# Reading a minibinder interface with a cyanobacterial FHA domain-containing protein

A proline flanked by a histidine and a threonine is the landmark of this loop-rich site on an FHA domain-containing protein from Cyanophyceae. The binder is a helical miniprotein of 83 residues. All structures and binding changes here come from a computational assessment of predicted complexes, not from measurements.

Target: MNELTLKWTEAGQSRTQTLNDQKTYRVGRDPTRCDIVLSHPTVSGLHIEIFFHPANHNFYLKNLRETNPPMINNQKLITGEVILNSGNNIQLGQQQIEVISIDFEHFSIAPTLLFSPDELTSKAPVYLNPVQYGLQCPQCDHVSSYEQLNVGCPWCGTSLAAAVSVVLSTQ

Starting binder: NNDDFNSEDYSPLEKEIERLYRKVERYRRRLRRKLRRYERKLAKISSSKEKRRLKARKRRDTAGLEDKVSRYLTRLMAAAALD

Modelled complex:
Amino acid sequence: MNELTLKWTEAGQSRTQTLNDQKTYRVGRDPTRCDIVLSHPTVSGLHIEIFFHPANHNFYLKNLRETNPPMINNQKLITGEVILNSGNNIQLGQQQIEVISIDFEHFSIAPTLLFSPDELTSKAPVYLNPVQYGLQCPQCDHVSSYEQLNVGCPWCGTSLAAAVSVVLSTQ
Amino acid sequence: NNDDFNSEDYSPLEKEIERLYRKVERYRRRLRRKLRRYERKLAKISSSKEKRRLKARKRRDTAGLEDKVSRYLTRLMAAAALD
């Protein structure tokens, strides 16, 4: 079973949610329309969908809004879909959500034996896109976006000025 | 993030929710700063009479901010419920 795990903070509490490949997950503030319900008032009632695409063997985020577009890694997704990778930051209104892991079911042979040079050139460029970076809090190990540098760790208040920049997984 | 308030990417209701959210957060920060200042002052005073005087001053000085937080938060929740 292919799985994606989200993590976010709600009222000072860490929340995690694991999504599987067997359904489309609706995310937003409205509990009657969403599978993953967020309480932040700036989140739209029905904001996005997250689903697994079997043909592409990836998780996608789809924007459901004409207004209040989601931001993925600080880029607005005005319309359409984007591939999700480990370490991606999703912002719905003012709510930050992190993709902390994606676990794919199918590894049958060593990756180098399955991926010829021709396969690398035929894949979408998003699999080869730049490495994403975060700031790891030296006190509680929570990884934050660079926006938090001057604000401090949202969990414990420790200054991130001395935080270690960490490479976020793109797998 | 002020440039997003007037963006065509947001409906009038969404802009109002964002504006109210930022006001609540601004007033909460001001209130927290004042409360911390009074806590430090109270910690330096040993006289019970002087502590009571300072606590009364603290309540008067913070009442306006507490009221603004409460009123804007009520408006924020009402606006969010319409969305």

Each variant is compared with the template, the best design so far. Mutated residues belong to the binder, and their contact partners to the target.

## Helix 2 and the preceding loop

In p.Arg22Phe, the mutation replaces a helix 2 arginine that has no stable partner. Predicted binding is stronger, and this becomes the template. The binder repositions and Phe22 lies against Gln94, probably because a flat ring packs well against a glutamine side chain.

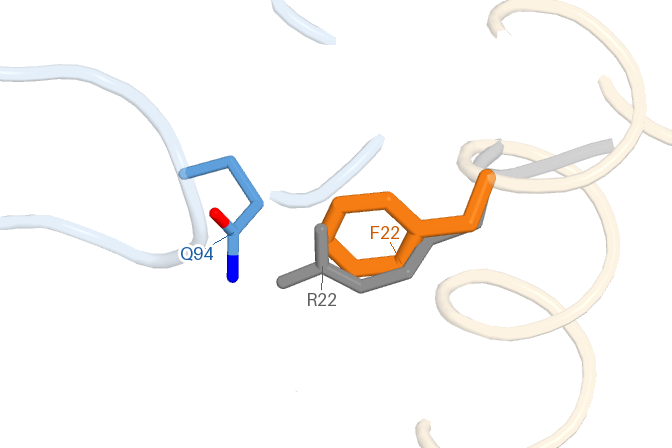
The p.Arg22Phe site near target Gln94, with the old binder laid onto the new pose, the old side chain gray, the new one orange and the target blue. Dashes in these pictures mark polar contacts in a single prediction; some don't hold up in repeat predictions, and the text doesn't count them.

The mutation p.Glu14Asn alters a helix 2 glutamate that salt-bridges Arg65, hydrogen-bonds to Thr67 and rests against Thr67 and Asn68. Computed binding goes down. Asn14 keeps the hydrogen bond but, being shorter and neutral, loses the salt bridge, a likely cost. Binder Asp83 also trades its Arg29 salt bridge for Ser44 contacts.

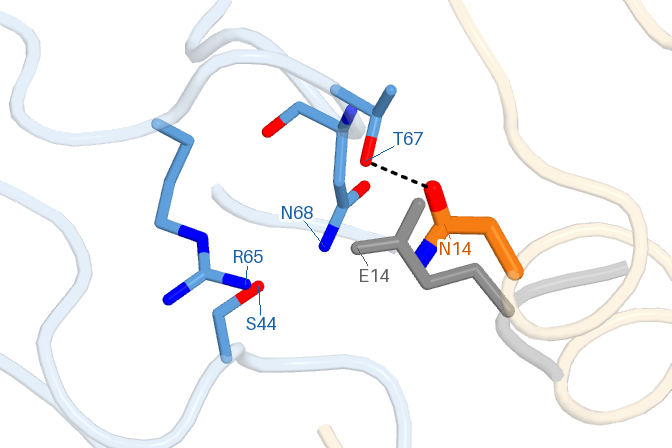
The p.Glu14Asn site with target Ser44, Arg65, Thr67 and Asn68.

In the loop, p.Asp9Thr + p.Tyr10Asp changes adjacent residues. Asp9 shares a backbone hydrogen bond with Asn68, touches Pro69 and salt-bridges Lys76, while Tyr10 leans on Asn68. The variant is predicted to bind far more weakly. It cannot be placed reliably, perhaps through loss of the charge pair, the ring or both.

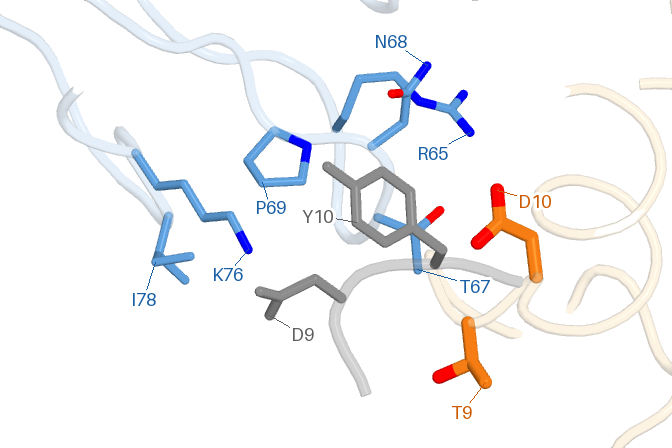
The p.Asp9Thr + p.Tyr10Asp variant on the earlier pose, with target Asn68, Pro69 and Lys76.

Further along helix 2, p.Glu39Phe replaces a glutamate with no lasting target contact. It is predicted to be neutral and is not kept. The pose shifts, but the ring finds no partner either.

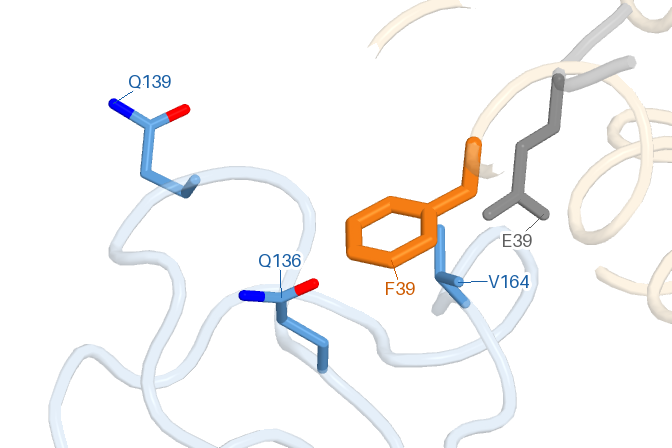
The p.Glu39Phe site with target Gln136, Gln139 and Val164.

With p.Asp9Gly + p.Phe22Glu, the mutations fall on the aspartate paired with Lys76 and the ring against Gln94. Computed binding drops sharply, and no dependable pose emerges. Glycine may loosen the loop and glutamate may pack poorly, but their effects cannot be separated.

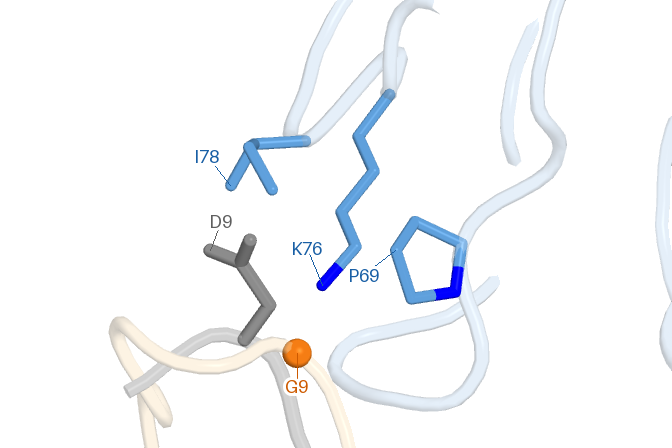
The p.Asp9Gly site with target Pro69, Lys76 and Ile78.

## Helices 2 and 3 around the target's proline

On helix 3, p.Ala80Asp changes an alanine that touches Pro41 and hydrogen-bonds through its backbone to Arg29. Predicted binding is much weaker, with no trustworthy placement. Despite the nearby arginine, a carboxylate probably fits badly against the nonpolar proline ring.

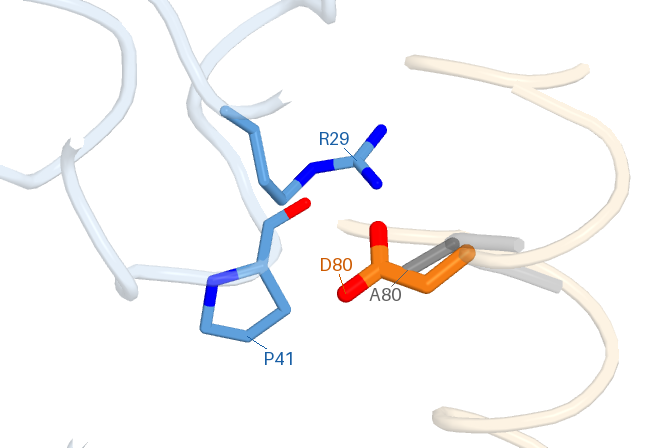
The p.Ala80Asp variant on the earlier pose, with target Arg29 and Pro41.

The pair p.Glu14Phe + p.Tyr21Glu replaces Arg65's salt-bridge partner and a helix 2 tyrosine that hydrogen-bonds to His40 while covering His40, Thr42 and Gln94. It is predicted to be strongly deleterious. The binder's position becomes uncertain, and either mutation could be responsible.

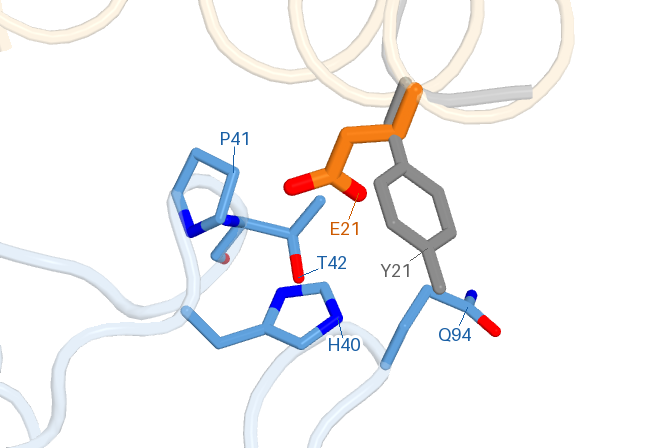
The p.Tyr21Glu site on the earlier pose, with target His40, Pro41, Thr42 and Gln94.

In p.Glu14Asp + p.Arg28Gln, the acid facing Arg65 changes along with an unpartnered helix 2 arginine. This variant is predicted to bind more weakly. Asp14 hydrogen-bonds to Thr67 and the Asn68 backbone, and Gln28 to Ser165, but the Arg65 salt bridge is gone. Together with p.Glu14Asn, this suggests that position 14 needs glutamate's reach, although Gln28 may contribute.

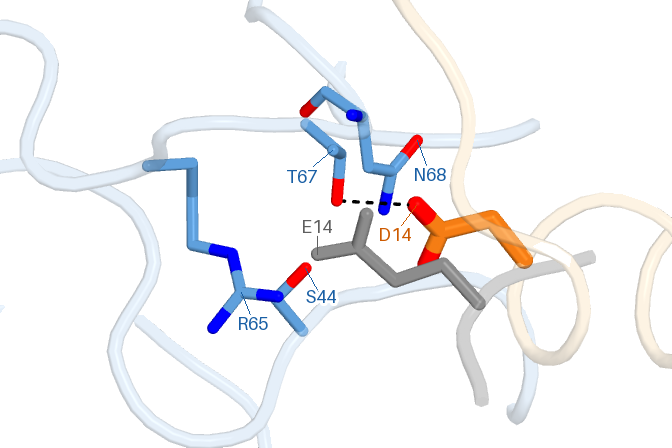
The p.Glu14Asp site with target Ser44, Arg65, Thr67 and Asn68.

## Helix 1 and the middle of the long helices

The mutation p.Glu66Tyr replaces a helix 3 glutamate that makes no consistent contact. Computed binding is about unchanged, so the template stays. Tyr66 does meet Trp155, a reminder that an added aromatic contact need not pay off.

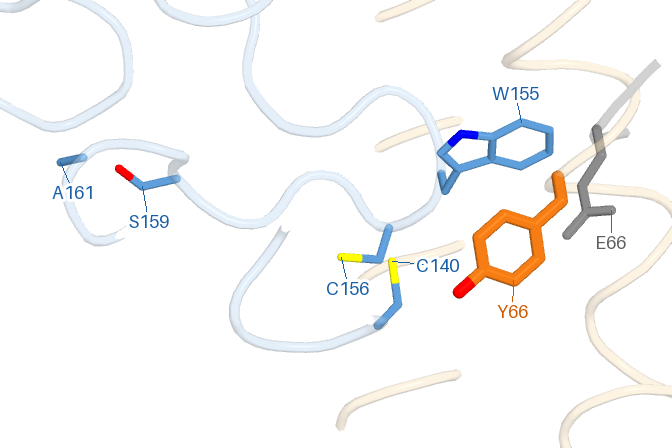
The p.Glu66Tyr site with target Cys140, Trp155 and Cys156.

In helix 1, p.Asn6Glu alters an asparagine that only grazes Lys76. Predicted binding holds level, and the mutation is left behind. The binder shifts, and Glu6 forms no persistent contact despite a charge that would complement the lysine.

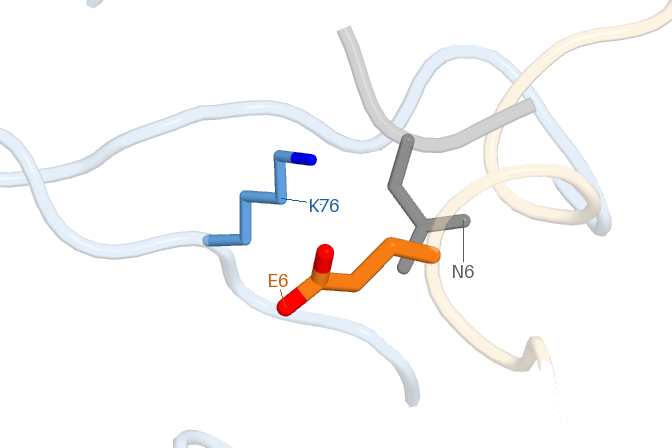
The p.Asn6Glu site with target Lys76.

Neither helix 2 residue changed in p.Arg28Val + p.Leu31Val has a regular partner in the template. Computed binding falls. The pose moves and neither valine engages the target, so contacts do not explain the result. Valine's low helix propensity is one possibility.

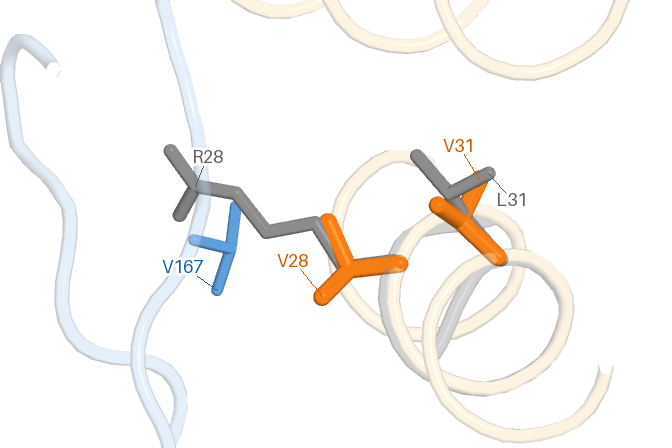
The p.Arg28Val + p.Leu31Val sites near target Val167, with the old binder laid onto the new pose.

## The face toward target Pro41, Thr42 and Gln94

With p.Tyr21Thr, the tyrosine spanning His40, Thr42 and Gln94 changes alone. Predicted binding is far weaker, and the binder has no convincing pose. Threonine retains a hydroxyl but is probably too short to cover this surface.

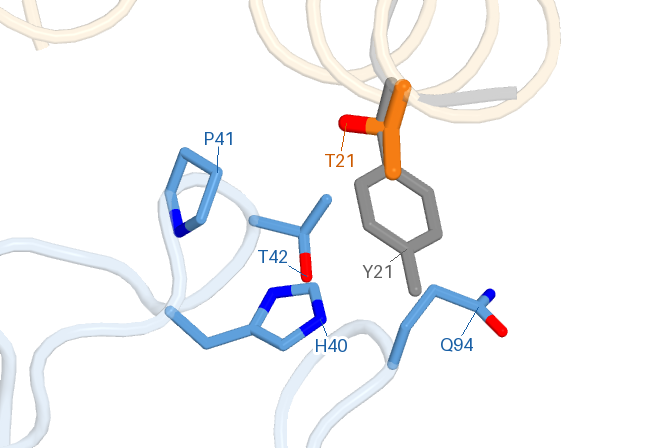
The p.Tyr21Thr variant on the earlier pose, with target His40, Pro41, Thr42 and Gln94.

One helical turn away, p.Glu18Phe replaces a glutamate hydrogen-bonded to Gln94. The variant is predicted to bind more tightly and becomes the template. In an adjusted pose, Phe18 nestles among Thr42, Asn68, Gly93 and Gln94. Broad packing seems to be worth more here than an exposed hydrogen bond competing with water.

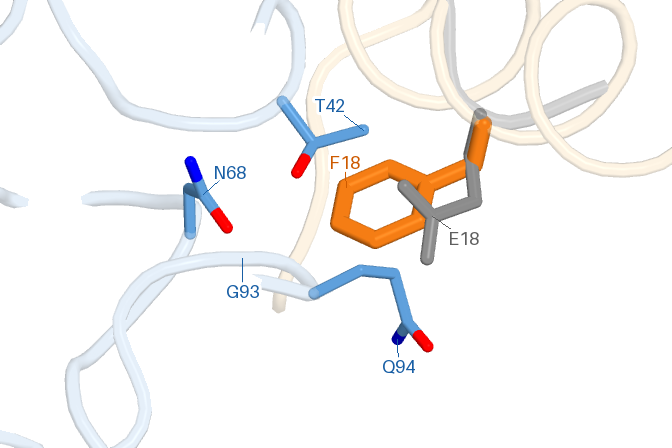
The p.Glu18Phe site with target Thr42, Asn68, Gly93 and Gln94.

The variant p.Glu39Lys + p.Ala80Val changes the unpartnered glutamate and the alanine beside Arg29 and Pro41. Computed binding goes up, and both mutations are carried forward. Lys39 has no stable contact, while Val80 presses against Arg29 and Pro41 without the former backbone hydrogen bond. Extra nonpolar packing is a plausible cause, consistent with the aspartate result, but a long-range charge effect from Lys39 cannot be excluded.

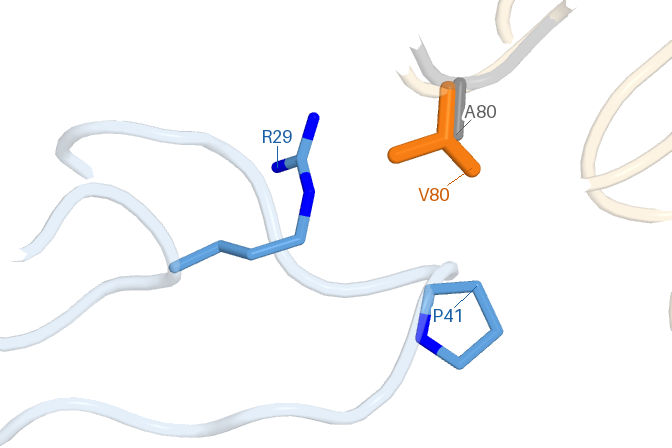
The p.Ala80Val site near target Arg29 and Pro41, with the old binder laid onto the new pose.

On this template, p.Tyr21Glu appears by itself, replacing the ring that still contacts His40, Thr42 and Gln94. It is predicted to be deleterious. Glu21 keeps a His40 hydrogen bond and touches His40, Pro41 and Thr42, but the binder moves and both position 21 and Phe22 lose Gln94. Tyrosine's breadth therefore appears to matter beyond its hydrogen bond.

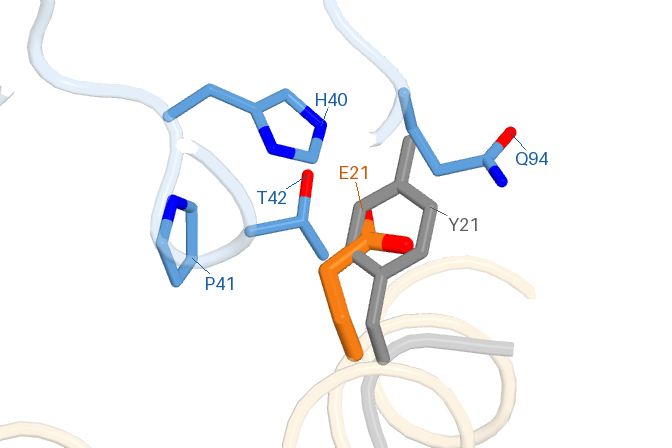
The p.Tyr21Glu site with target His40, Pro41, Thr42 and Gln94.

In p.Phe22Tyr + p.Arg28Trp, the old phenylalanine lies on Gln94, and the arginine by now rests against Cys156 and Gly157. Predicted binding is weaker. Tyr22 adds a hydrogen bond to Gln94, Trp28 meets Val167 instead of the arginine's partners, and binder Phe18 loses Asn68 as the pose shifts. The rearrangement may cost more than it gains, though neither mutation is isolated.

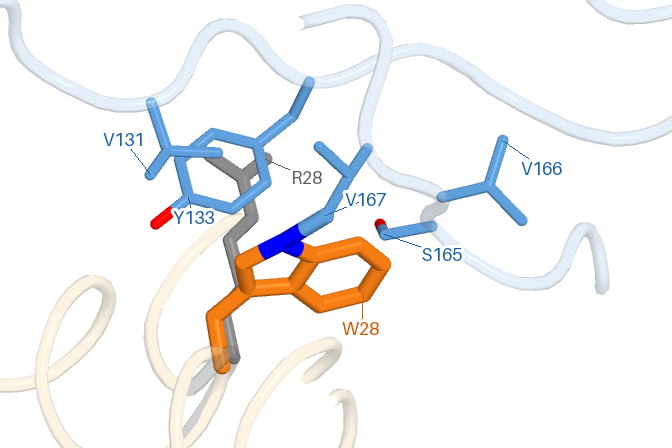
The p.Arg28Trp site near target Tyr133, Ser165 and Val167, with the old binder laid onto the new pose.

## The whole interface

The best design carries p.Glu18Phe + p.Arg22Phe + p.Glu39Lys + p.Ala80Val. It is predicted to bind far more tightly than the start, with a confidently modelled interface.

Best binder: NNDDFNSEDYSPLEKEIFRLYFKVERYRRRLRRKLRRYKRKLAKISSSKEKRRLKARKRRDTAGLEDKVSRYLTRLMAAVALD

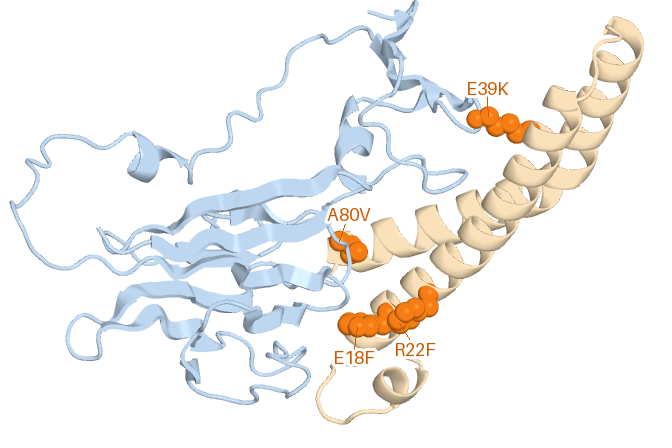
The final complex, with the target pale blue, the binder pale orange and side chains that differ from the start as orange spheres.

The predictions favor an aromatic face on binder helix 2: Phe18 among target Thr42, Asn68, Gly93 and Gln94, Tyr21 reaching His40, and Phe22 on Gln94. Beside it, they favor keeping binder Glu14 paired with target Arg65, and the Asp9 and Tyr10 loop against target Asn68, Pro69 and Lys76. Binder position 80 appears to suit a small nonpolar side chain such as valine against target Pro41, while binder Asp83 pairs with target Arg29.

They disfavor shortening Glu14, trading Tyr21 for a small or acidic residue, and putting an acid at position 80. Aromatic rings at positions 39 and 66 bring no predicted gain, so the place for them is the patch around target Thr42 and Gln94.